# Mutating a minibinder against a bacterial nucleotidyltransferase domain-containing protein

Target, a bacterial nucleotidyltransferase domain-containing protein (possibly a single domain of it): MILKNLDPELINEIVQRLVNALKPEKIYLFGSHAYGQPNDDSDVDLLIVVEDTDIPNRKKADDGYHALSGLLLPAEIKVVKQAEFDKRSKWLNSIERVVSEKGKTLYVRYG

Starting binder: QDSPEAVRKINEQLKEAVREYKERREEVEDEVLKKVYLEHYQNKLIYRAKKRGLSEERIKEFVREYLRLAQ

All structures and outcomes here were predicted by computer, and none was measured in an experiment.

## V36I + Y37E

With V36I + Y37E in the binder's second helix, the modelled interaction became much weaker than in the starting design, the first incumbent. V36 had rested against target Y65 and H66, while Y37 lay against D62 and Y65 and hydrogen-bonded to D62. The mutant could not be placed reliably. Swapping an aromatic ring for a carboxylate beside acidic D62 was one plausible cause.

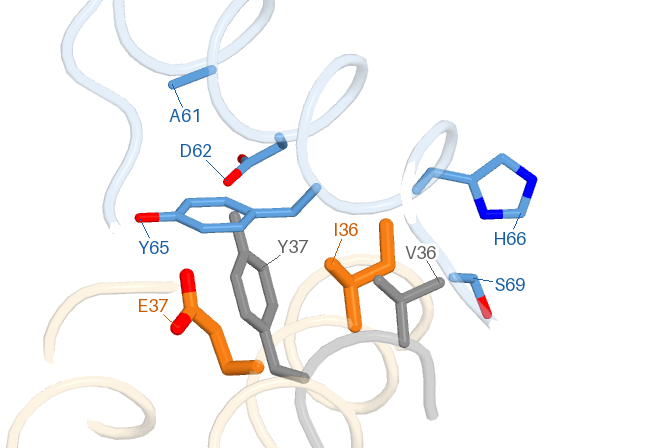
V36I + Y37E near target D62, Y65 and H66, with old side chains gray, new ones orange and target residues blue. Throughout, dashed lines are the polar contacts of just the one model drawn; the description keeps to bonds found in a majority of the models.

## K9R + V36N

K9R + V36N greatly weakened the modelled interaction. In the first helix, K9 had only grazed target D41, whereas R9 formed a salt bridge with it. N36 kept valine's contact with target H66 but exchanged packing against Y65 for a hydrogen bond to its backbone. The new polar bonds may not have repaid the lost nonpolar contact.

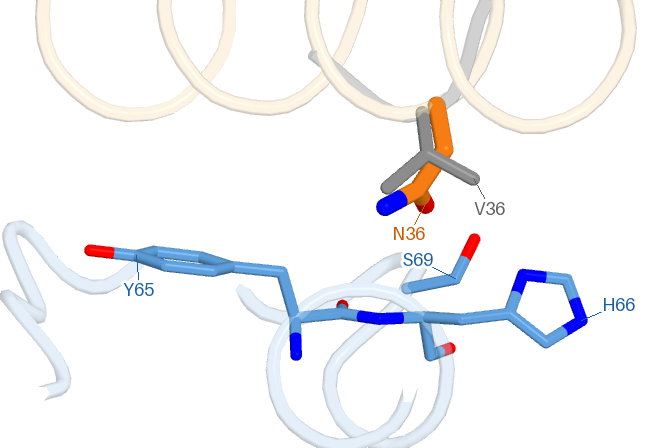
V36N beside target Y65, H66 and S69.

## V36Q + E39D

The modelled interaction was also far weaker with V36Q + E39D. Glutamine put a longer, polar side chain where valine had met target Y65 and H66, and aspartate shortened a residue that had just reached target S69. With no dependable pose, the cause remained uncertain.

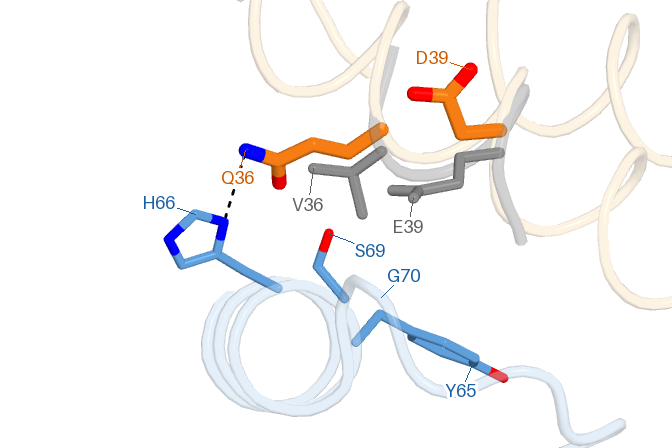
V36Q + E39D near target Y65, H66, S69 and G70.

## K44N + K50Y

K44N + K50Y, both in the second helix, gave a much weaker modelled interaction. N44 kept lysine's contact with target P74 but lost its salt bridges to D43 and E76, suggesting that this acidic site needed a long, positive side chain. K50 had brushed target L72, and Y50 found no lasting partner. Binder Y47 and R48 also lost packing against target L73 and D41, respectively.

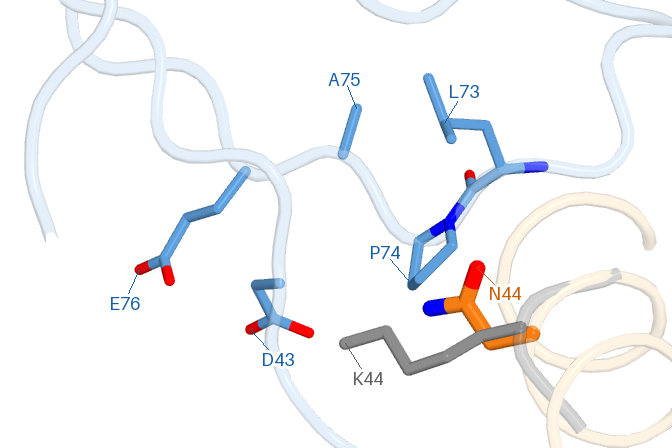
K44N among target D43, P74 and E76.

## L33D + R48T

After L33D + R48T, the modelled interaction weakened sharply. In the second helix, D33 still touched target D62, as leucine had, and gained a salt bridge to K59, but it brought like charges together at D62. R48 had formed a salt bridge with target D43 and held D41 through packing and a backbone hydrogen bond; T48 merely grazed D40. Either mutation could have been costly.

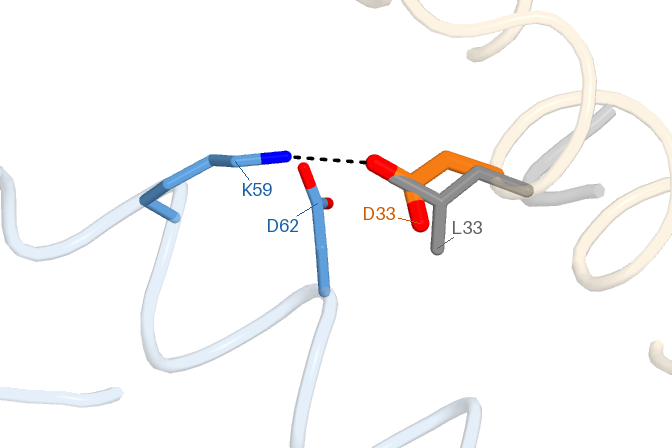
L33D near target K59 and D62.

## K9R + L33I

K9R + L33I strengthened the modelled interaction, and this design became the incumbent. R9 again turned a glancing contact with target D41 into a salt bridge. I33 kept leucine's packing against target D62 and also reached H66, without adding charge. Neither mutation was tested alone, but the presence of R9 here pointed to V36N as the likelier cause of the earlier loss.

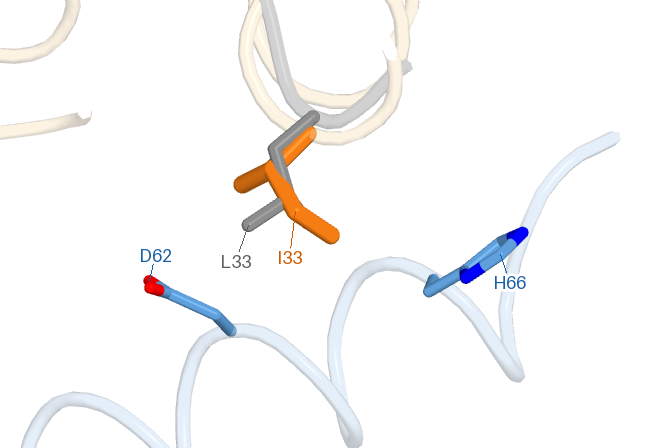
L33I beside target D62 and H66.

## Q13N + E31P

Q13N + E31P left the modelled interaction essentially unchanged, and neither mutation was kept. The shorter N13, in the first helix, lost glutamine's hydrogen bond to target D41, while binder H40 gained one to the backbone of target A75. These shifts may have offset each other. Position 31 made no sustained target contact as either glutamate or proline.

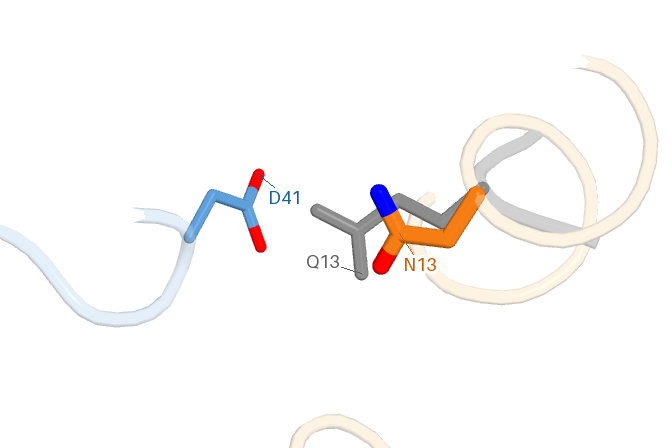
Q13N near target D41.

## H40K + N43M

The modelled interaction grew stronger with H40K + N43M, which joined R9 and I33 in a new incumbent. Binder K40 still lay against target Y65 and replaced histidine's hydrogen bond to E76 with a salt bridge. Binder M43 gave up asparagine's hydrogen bond to the backbone of target L71 but nestled against G70 as well as L72. Binder E39 also gained a hydrogen bond to target S69. A cation by the acidic strand residue and a nonpolar chain on the loop both made chemical sense, though their contributions were not separated.

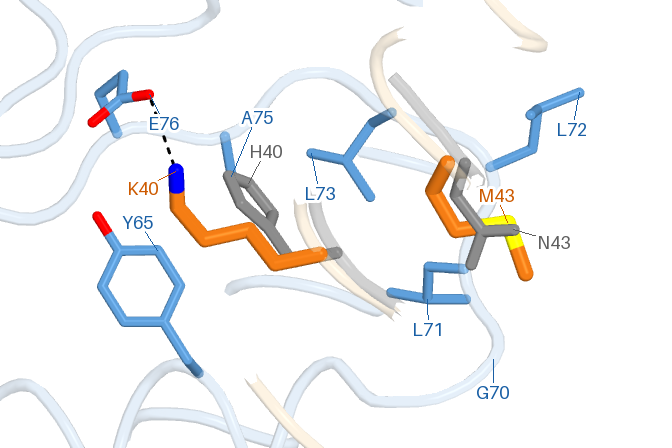
H40K + N43M against target Y65, G70, L71, L72 and E76.

## K40R + R48Q

K40R + R48Q made the modelled interaction much weaker. R40 stayed against target Y65 and hydrogen-bonded to it and to the A75 backbone, but both this position and binder K44 lost their salt bridges to E76. Neutral Q48 only skimmed target D40 and D41, giving up arginine's bonds to D41 and D43. The lost charge pairing probably outweighed the new hydrogen bonds.

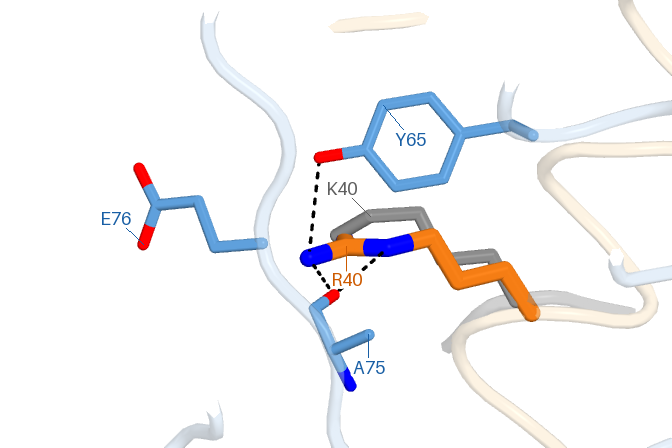
K40R near target Y65, A75 and E76.

## R24Q + M43T

R24Q + M43T made no appreciable difference to the modelled interaction, so the incumbent stood. Q24, in the first helix, removed a positive charge near target R58. T43 touched target L72 and L73 where methionine had touched G70 and L72, and binder K40 and K44 made further contacts with target Y65 and E76, respectively. Methionine therefore appeared replaceable, at least alongside Q24.

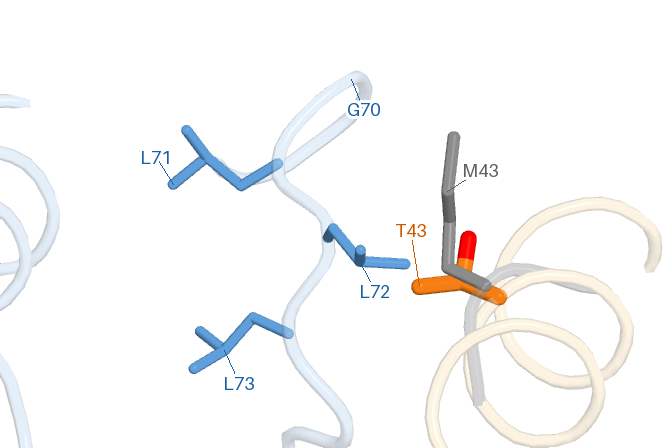
M43T beside target G70, L71, L72 and L73.

## R9N + R48K

The modelled interaction weakened greatly with R9N + R48K, and no trustworthy pose emerged. Both arginines had engaged the target's acidic loop, R9 at D41 and R48 at D41 and D43. Asparagine removed one charge, while lysine kept the other but offered fewer hydrogen-bond donors, which together may have loosened that anchorage.

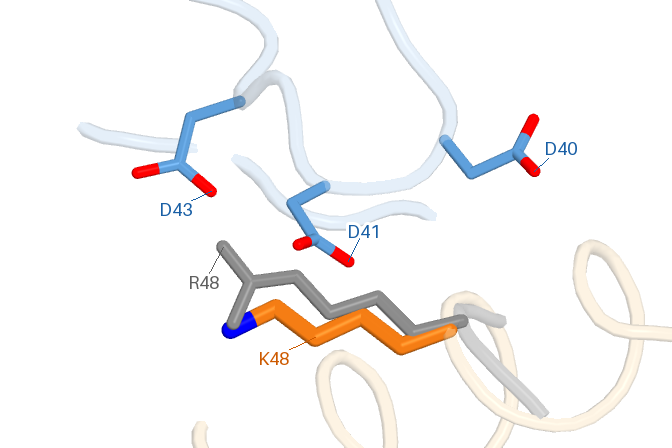
R48K near target D40, D41 and D43, with the variant laid onto the earlier design's pose.

## E27Q + R52Q

E27Q + R52Q produced a far weaker modelled interaction. E27 in the first helix had formed a salt bridge with target R58, and R52 in the second with target D41. Neutral glutamine could supply neither, suggesting that at least one mattered, although the mutant's position was too uncertain to assign contacts.

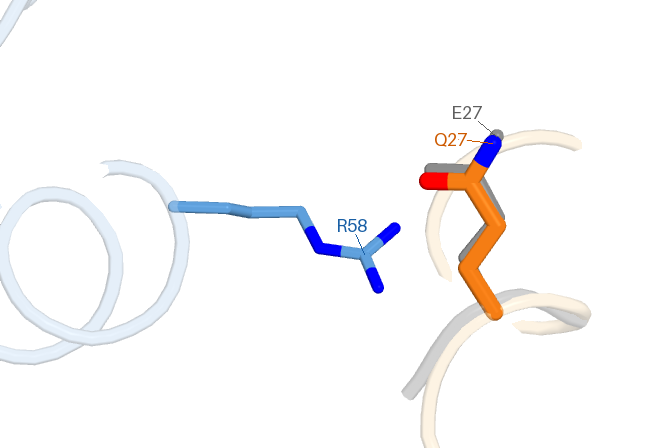
E27Q near target R58, with the variant laid onto the earlier design's pose.

## M43N + R48K

With M43N + R48K, the modelled interaction was much weaker. The restored N43 touched target L72 but not G70, and binder Q13 lost its hydrogen bond to target D41. Yet K48 reproduced arginine's contacts with target D41 and D43, and binder R24 gained packing against target R58. The contacts did not readily explain so large a loss.

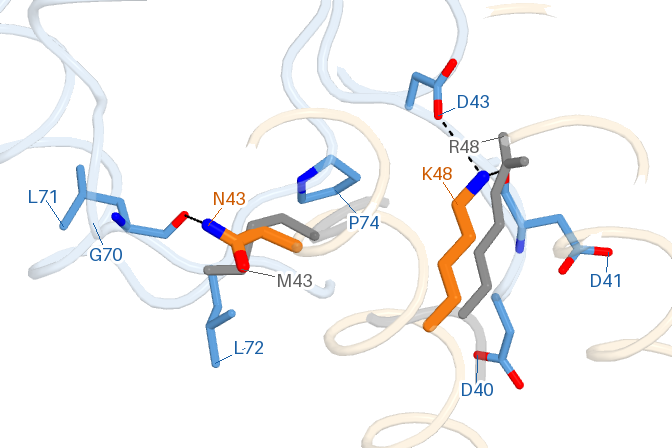
M43N + R48K with target D40, D41, D43, G70 and L72.

## K44Y + Y47I

K44Y + Y47I weakened the modelled interaction substantially and left the binder without a credible placement. Y44 lacked the charge that had paired with target D43 and E76, and I47 lacked the broad ring that had covered target L72 and P74. Either loss could have undermined this part of the second helix's interface.

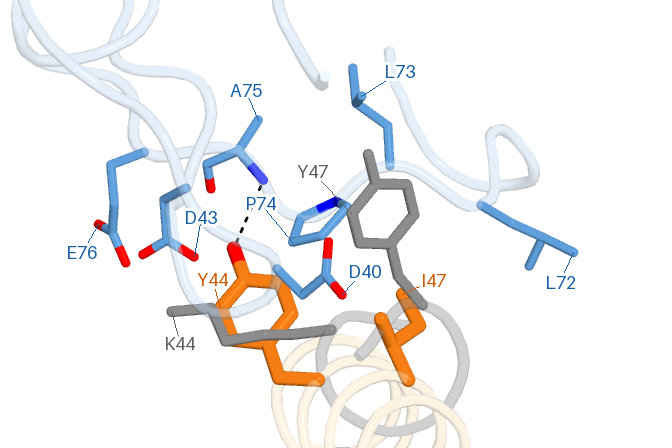
K44Y + Y47I near target D43, L72, P74 and E76.

## R9L + I33V

A large drop in modelled interaction strength followed R9L + I33V. Nonpolar L9 lost the salt bridge to target D41 and made no persistent contact in its place. The smaller V33 still touched target D62, as isoleucine did in the incumbent. The contacts thus pointed toward position 9, without excluding a cost from valine.

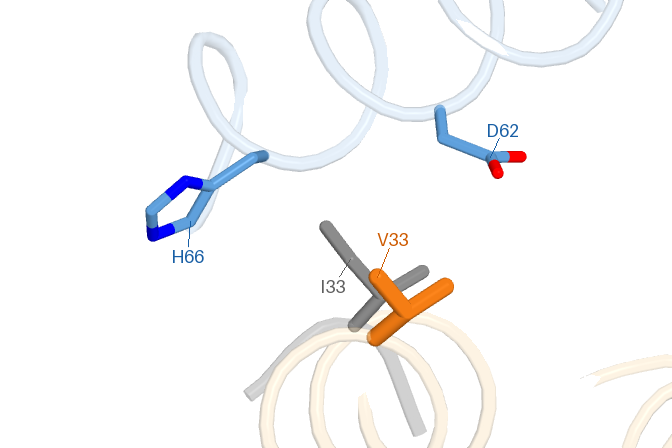
I33V beside target D62 and H66.

## R24A + K50E

R24A + K50E left the modelled interaction far weaker. A24 removed the like-charge pairing with target R58, and binder K40 gained a hydrogen bond to target Y65, but E50 only brushed target L72, against which lysine had rested in the incumbent. These modest shifts explained little; added negative charge facing an acidic target may have contributed.

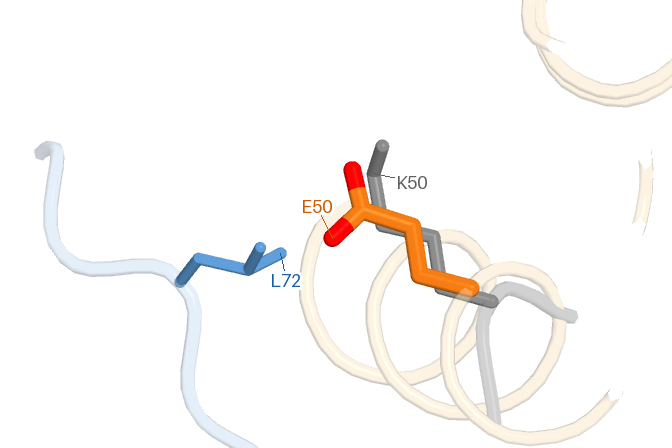
K50E near target L72.

## Y37H + E39T

The modelled interaction became much weaker with Y37H + E39T, and the pose could not be determined with confidence. Y37 had lain against target D62 and Y65 and hydrogen-bonded to D62, while E39 had hydrogen-bonded to target S69 and the G70 backbone. Both replacements were shorter and may have failed to reach those partners.

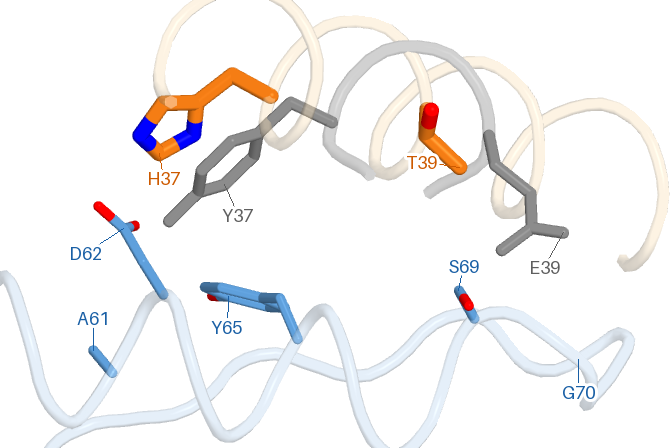
Y37H + E39T near target D62, Y65, S69 and G70.

## Final design

The best design carried K9R + L33I + H40K + N43M. Its modelled interaction was much stronger than that of the starting binder, and its interface was predicted with confidence.

Final binder: QDSPEAVRRINEQLKEAVREYKERREEVEDEVIKKVYLEKYQMKLIYRAKKRGLSEERIKEFVREYLRLAQ

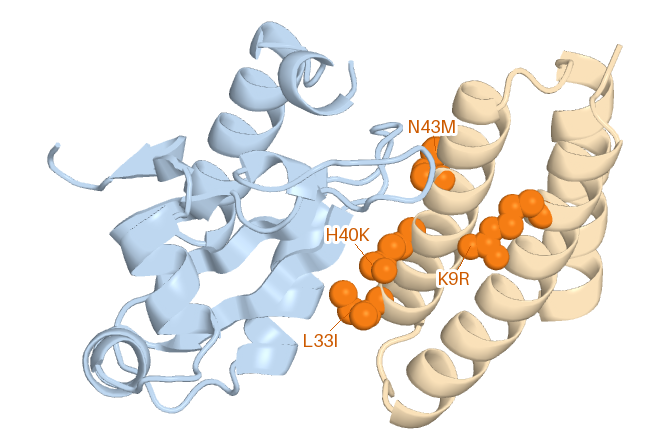
The final complex, with the target pale blue, the binder pale orange and side chains that differ from the start as orange spheres.

## What the predictions favor

Because mutations came in pairs, preferences at single positions are inferences. The predictions favor long, positive binder side chains facing the target's acids: R9, R48 and R52 at the loop bearing D41 and D43, K40 at E76, and K44 between D43 and E76. Every design that replaced R48 had a much weaker modelled interaction, even with lysine. Binder E27 supplies the opposite charge for target R58.

Along the target helix, the predictions favor nonpolar and aromatic packing, with binder I33 and Y37 at D62, and V36 and Y37 at Y65. On the following target loop, they favor binder Y47 over L72 and P74, I46 and K50 beside L72, and E39 reaching S69 and G70. Binder position 43 accommodated methionine or threonine, and positions 13 and 31 also appeared tolerant.

The predictions argue against neutralizing salt-bridging residues, placing acids near target D62, making binder position 36 polar, or shrinking the tyrosines at binder positions 37 and 47.